# Designing a minibinder against a Nocardioides YozE SAM-like domain-containing protein

Target sequence: MSDRAIPTHETTPFTDWLREYADEDKIAGDLLGDMDDDTAVRGRDLSADELYDHVAAHNPHPEALAVIRRAARAGGYPFNRRE

Starting binder, 94 residues: SKRAYLRILAKFLKIIEKKILKFFKKNKASKKELEKFGEFLIFKYRKDIKKDIKKFIKKNGLPSSSFDDLYKALIELLKEDLNNYFNELLAANN

Predicted structure:
């Protein structure tokens, strides 16, 4: 009874939030199109930090990096840019 | 809510980053020139930012005395996120 791991919060994955955020920010829609074409990330639940690191390592377009940060802010997701 | 407050940040980041990108492409601006232009844009939009913070305070039943702290905090976050954007722009151009 007492030790069942009930989550304190149900959290929407950042990548699901990003799809909602794209209604407000066209650059997020462009990023999602690129993600859906990328077999390494397609269909994965990624945090904002994980997606940022992937984009920075492979396709470091400043607008893509910036939109990840904006989306994380708008959704209240943690975002700790990798150094 | 905290999310509603941070949506104000995202709104002005989007506006200012678009203008920063145009300025950077036109002038091939240095880090210091980007910082100076960013400060100008924050000043230009200060009334709009204050208006949105006042709406946030009213909608969330916060005391009006919280305005100065919320404004200062938002400006600090805005400057921090813009500095990261400057570094991303400069890195892409090297």
């Amino acid at each position: 009874m007492s030790d069942r791991a009930i989550p304190t919060h149900e959290t929407t994955p950042f990548t699901d939030w990003l799809r909602e955020y794209a209604d407000e920010d066209k650059i997020a829609g462009d990023l999602l199109g690129d993600m859906d074409d990328d077999t390494a990330v397609r269909g994965r639940d990624l945090s904002a930090d994980e997606l940022y690191d992937h984009v920075a390592a492979h396709n470091p377009h400043p607008e893509a990096l910036a939109v990840i940060r904006r989306a994380a802010r708008a959704g209240g997701y943690p975002f700790n840019r990798r150094e | 809510s905290k999310r509603a407050y941070l949506r104000i940040l995202a709104k002005f980041l989007k506006i200012i980053e678009k203008k920063i990108l145009k300025f950077f492409k036109k002038n091939k601006a240095s880090k210091k020139e980007l910082e100076k232009f960013g400060e100008f844009l924050i000043f230009k939009y200060r009334k709009d930012i204050k208006k949105d913070i006042k709406k946030f305070i009213k909608k969330n039943g916060l005391p009006s005395s919280s305005f100065d702290d919320l404004y200062k905090a938002l400006i600090e976050l805005l400057k921090e996120d813009l500095n990261n954007y400057f570094n991303e722009l400069l890195a892409a151009n090297n």

The site centers on a helical stretch of the target from P62 to G75, including R69, R70 and R73, with E24, D25 and Y52 nearby. The binder meets it with helices 1 and 3.

All structures and outcomes here are computed, not measured. Each step alters the template, the best design so far, and a variant replaces it only by coming out ahead. Substitutions are always in the binder.

## 1. Positions 7 and 17

Helix 1 takes R to Q at position 7 and E to A at position 17. R7 forms a salt bridge with target E24 and rests on A74, while E17 pairs with target R70.

Computed binding goes down sharply, and no reliable pose emerges. Removing two charge pairs is the likely cause, though their shares are unknown.

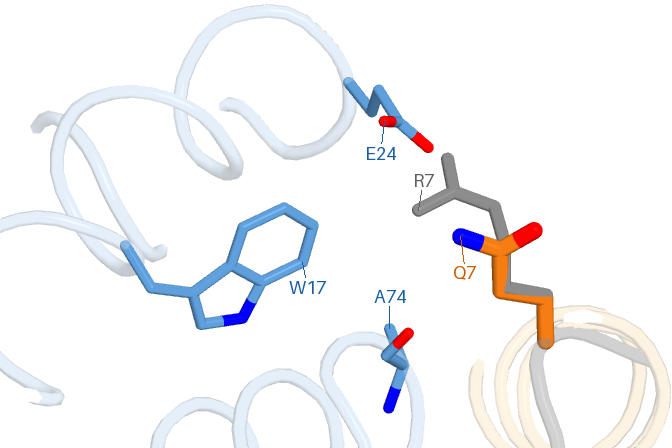
R to Q at position 7, overlaid on the template's pose near target W17, E24 and A74, with the old side chain gray, the new one orange and target residues blue. The close-ups each come from a single predicted structure, whose polar contacts are dashed; the text goes by what most predictions agree on, which may be fewer bonds.

## 2. Position 88

The substitution is E to R at position 88, in helix 3. E88 hydrogen-bonds to target Y52, lies against Y52 and L65, and forms a salt bridge with R69.

The variant comes out far behind in the prediction, its placement uncertain. Arginine probably turns the attraction to R69 into repulsion.

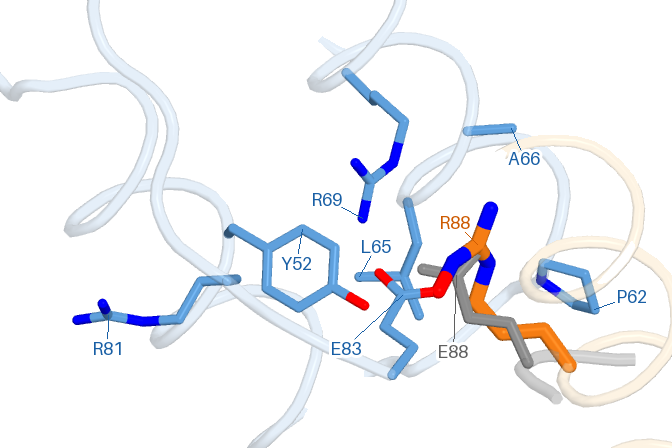
E to R at position 88, near target Y52, L65 and R69.

## 3. Positions 6 and 81

This step combines L to D at position 6 with D to W at position 81. L6 grazes target R73, A74 and G76. D81 lies against target R69 and pairs with R73.

Predicted affinity is much lower, with no dependable pose. Bulky tryptophan cannot replace the salt bridge, but the new charge at 6 may also contribute.

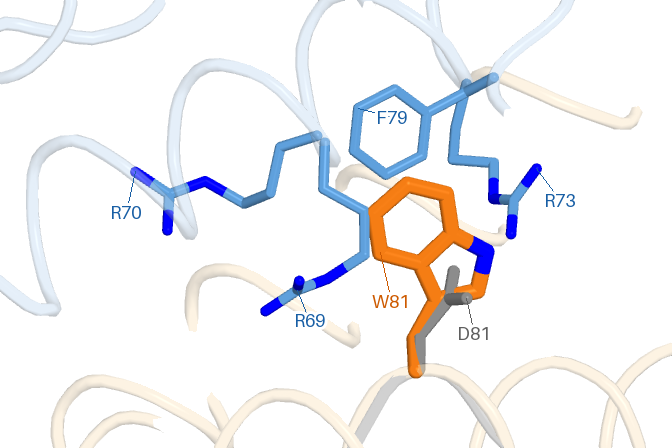
D to W at position 81, overlaid on the template's pose near target R69, R70 and R73.

## 4. Position 89

Helix 3 takes L to F at position 89, where leucine rests on target P62.

The variant underperforms in silico. F89 still touches P62, and binder E17 gains a salt bridge with target R69, so the contacts do not explain the decline.

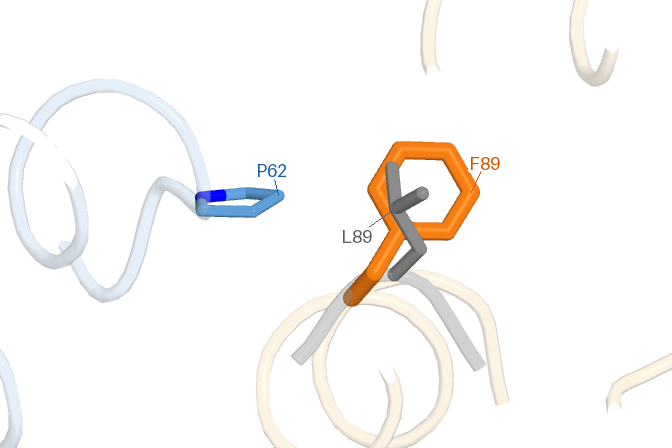
L to F at position 89, beside target P62.

## 5. Positions 6 and 10

The substitutions are L to F at position 6 and A to M at position 10. L6 skims the target around R73, and A10 sits against target A74.

This is expected to be a much weaker binder, and it cannot be placed with confidence. Either larger side chain could hold helix 1 away from the surface.

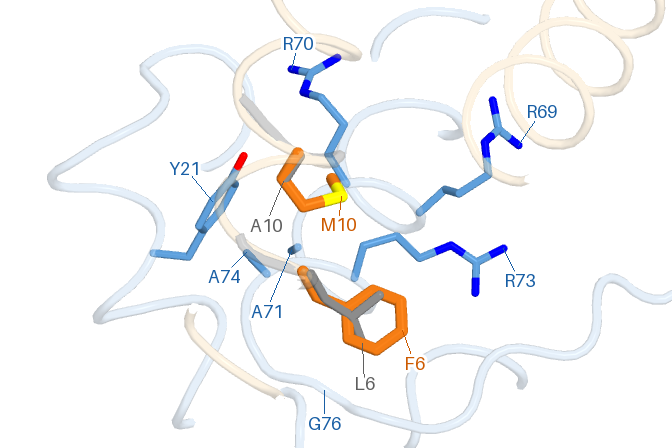
L to F at position 6 and A to M at position 10, overlaid on the template's pose near target R70, R73 and A74.

## 6. Position 88

E to D at position 88 shortens the acid that contacts target Y52, L65 and R69.

Computed binding goes down. D88 keeps the Y52 hydrogen bond and L65 contact, but packs against P62 instead of Y52 and pairs with R82 instead of R69. Glutamate's reach appears to matter along with its charge.

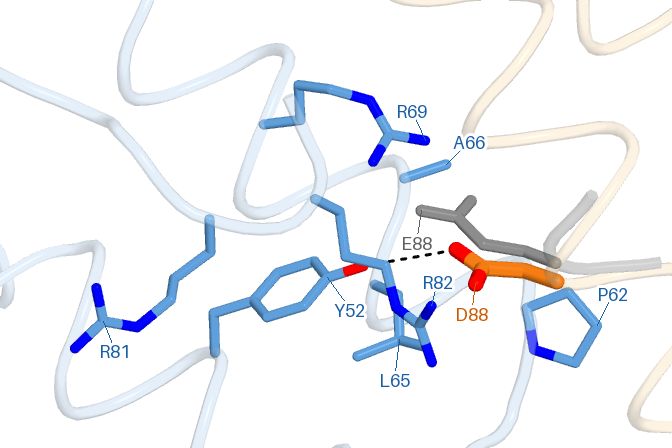
E to D at position 88, near target Y52, R69 and R82.

## 7. Positions 9 and 81

L to D at position 9 comes with D to Q at position 81. Both original residues meet target R73, L9 by packing and D81 by a salt bridge. D81 also touches R69.

The variant falls far behind in the prediction and has no settled pose. An acid at 9 apparently cannot make up for losing the leucine and the charge at 81.

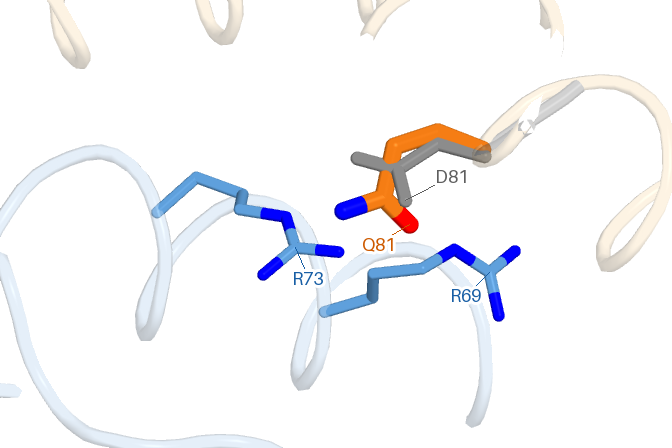
D to Q at position 81, overlaid on the template's pose near target R69 and R73.

## 8. Positions 9 and 85

Here the substitutions are L to F at position 9 and Y to F at position 85. L9 leans on target R73, and Y85 covers target P62 and A66.

Predicted affinity is lower. Both phenylalanines keep those partners, while binder R7 leaves target A74 and binder E17 gains a salt bridge with target R69. Helix 1 may shift a little, but neither substitution can be singled out.

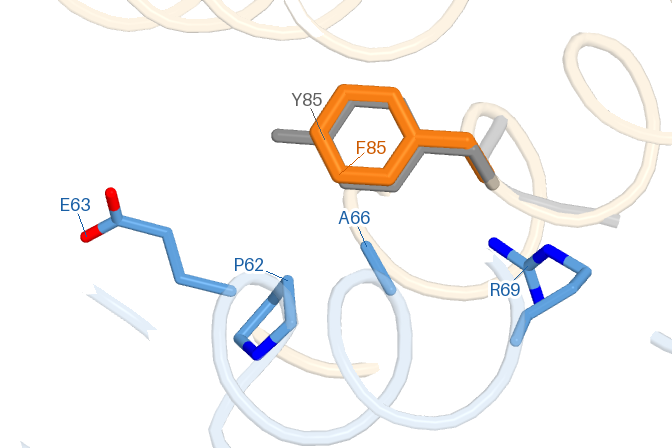
Y to F at position 85, near target P62 and A66.

## 9. Positions 7 and 92

This step makes R to D at position 7 and A to S at position 92. R7 contacts target E24 and A74, and A92 touches target P62.

The variant underperforms badly in silico, without a trustworthy pose. Aspartate would likely repel E24, and polar serine may suit the proline ring less well.

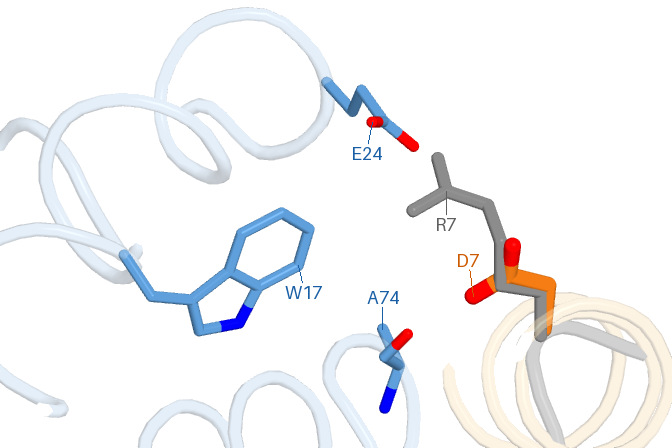
R to D at position 7, overlaid on the template's pose near target W17, E24 and A74.

## 10. Positions 2 and 40

Helix 1 takes K to E at position 2, and helix 2 takes F to Y at position 40. Neither original residue has a steady contact with the target.

Computed binding goes up, and both substitutions enter the template. The new residues also lack steady contacts, leaving the gain unexplained. One possibility is that a less positive binder suits this arginine-rich site.

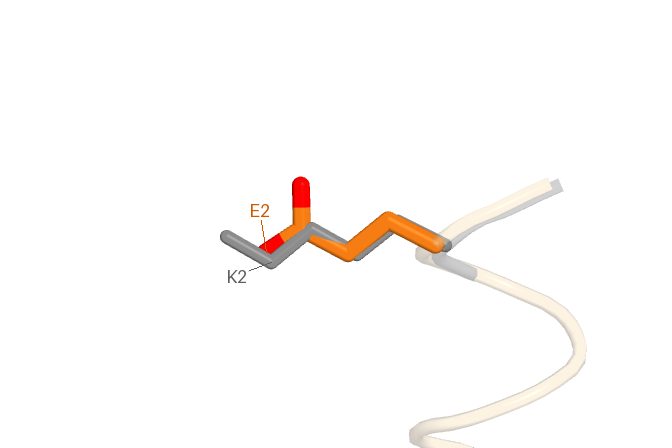
K to E at position 2, with no target residue close enough to draw.

## 11. Positions 3 and 6

R to K at position 3 accompanies L to R at position 6. In the current template, R3 hydrogen-bonds to the backbone of target P7 and touches G75. L6 brushes target R73 and A74.

A much weaker binder is expected, and its pose is unresolved. R6 may repel R73, or lysine may fail to reproduce R3's hydrogen bond.

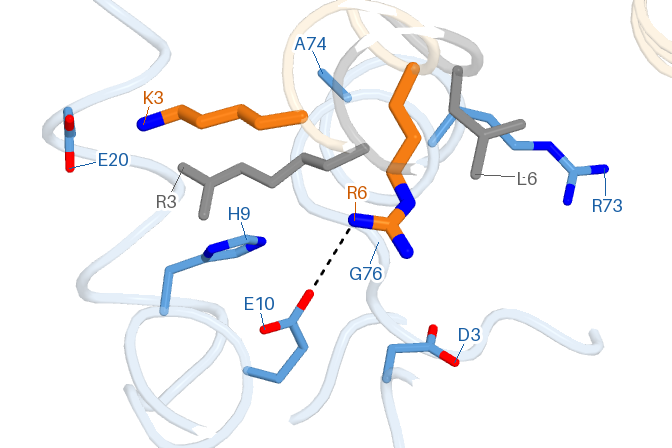
R to K at position 3 and L to R at position 6, near target R73, A74 and G76.

## 12. Positions 14 and 21

The substitutions are K to E at position 14 and L to H at position 21. K14 hydrogen-bonds to the backbone of target E24 and lies against D25 and R70. L21 touches target E63.

Predicted affinity is far lower. E14 still touches D25 and R70, but loses the hydrogen bond and brings negative charge close to D25. H21 adds a hydrogen bond to E63, which the repulsion probably outweighs.

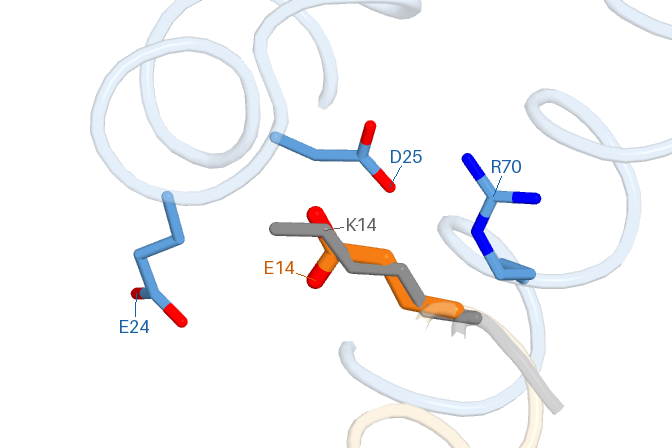
K to E at position 14, near target E24, D25 and R70.

## 13. Position 6

L to P at position 6 replaces a leucine only lightly touching target R73 and A74.

Computed binding goes down steeply, with no convincing pose. Proline lacks a backbone NH and may distort helix 1. The other variants here, all in paired substitutions, also fare poorly, so leucine itself may matter.

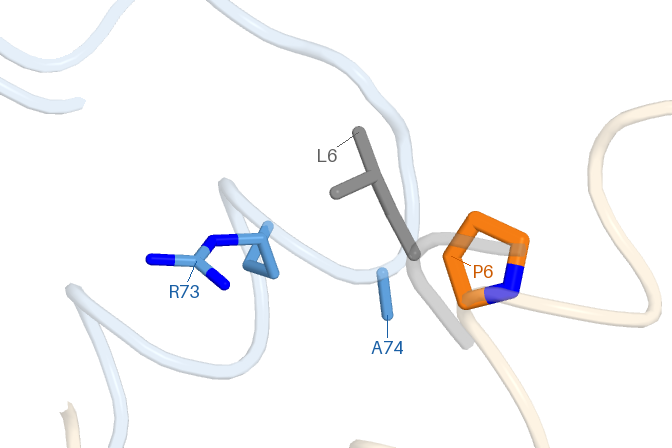
L to P at position 6, beside target R73 and A74.

## 14. Positions 3 and 14

This step pairs R to N at position 3 with K to F at position 14. R3 hydrogen-bonds to the target backbone at P7, and K14 does so at E24.

The variant comes out well behind in the prediction, and its docking is uncertain. Asparagine may be too short, while phenylalanine offers neither a side-chain donor nor a positive charge near target D25.

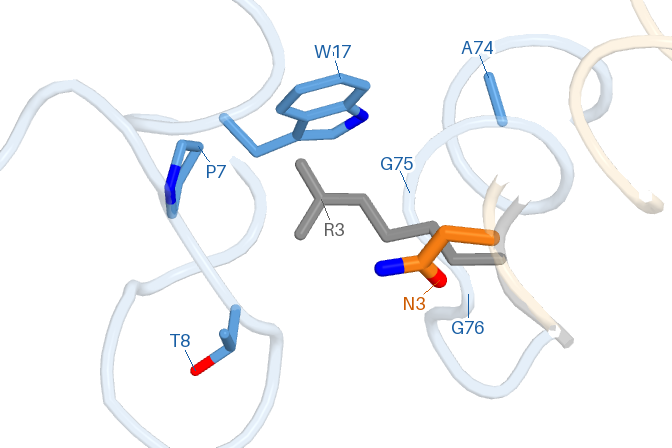
R to N at position 3, overlaid on the template's pose near target P7, A74 and G75.

## 15. Positions 13 and 81

L to R at position 13 comes with D to E at position 81. L13 rests on target R70, and D81 contacts target R69 and R73.

The design strongly underperforms in silico and yields no reliable pose. Placing arginine against R70 is the likelier problem, although the longer acid could also fit poorly.

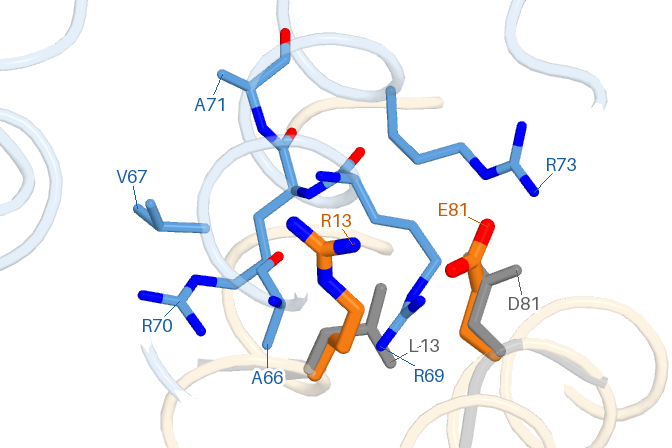
L to R at position 13 and D to E at position 81, overlaid on the template's pose near target R69, R70 and R73.

## 16. Positions 9 and 17

Helix 1 takes L to V at position 9 and E to K at position 17. L9 packs against target R73, and E17 pairs with target R70.

Predicted affinity is much lower, and the placement is doubtful. Lysine probably repels R70, while valine has less reach and is less suited to helices.

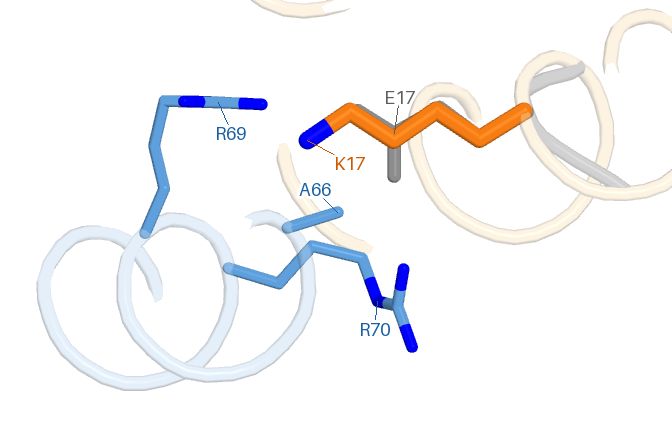
E to K at position 17, overlaid on the template's pose near target A66, R69 and R70.

## 17. Position 84

The substitution is N to I at position 84, in helix 3. N84 makes only glancing contact with target R69, R81 and E83.

The variant outperforms the template in silico and replaces it. I84 packs against target R69 and R82, plausibly using the nonpolar stems of their side chains.

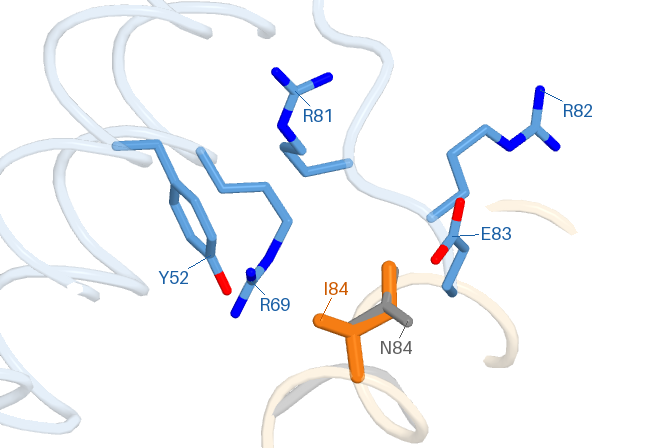
N to I at position 84, near target R69, R81 and R82.

## What the predictions favor

The best design carries K to E at position 2, F to Y at position 40 and N to I at position 84. It is expected to be a much stronger binder than the starting design, and its interface is modelled with confidence.

Final sequence: SERAYLRILAKFLKIIEKKILKFFKKNKASKKELEKFGEYLIFKYRKDIKKDIKKFIKKNGLPSSSFDDLYKALIELLKEDLNIYFNELLAANN

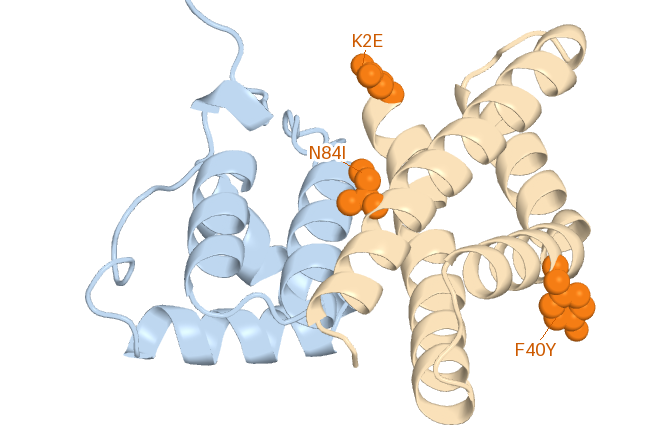
The final complex, with the target pale blue, the binder pale orange and side chains that differ from the start as orange spheres.

The predictions favor meeting the target's arginines with both acids and nonpolar side chains. Binder E17, D81 and E88 pair with target R70, R73 and R69 respectively, while binder L13, L9 and I84 pack against the same three. The evidence is clearest at 88, where glutamate is preferred to aspartate or arginine, and at 84, where isoleucine is preferred to asparagine.

Elsewhere, support comes mostly from paired substitutions. Positive R7 and K14 suit target E24 and D25, and small A10 fits against target A74. Binder Y85, L89 and A92 cover target P62, with leucine preferred to phenylalanine at 89.

The predictions argue against positive charge facing the target's arginines, acids facing its E24 and D25, proline at binder position 6, and added bulk where helix 1 lies close to the surface.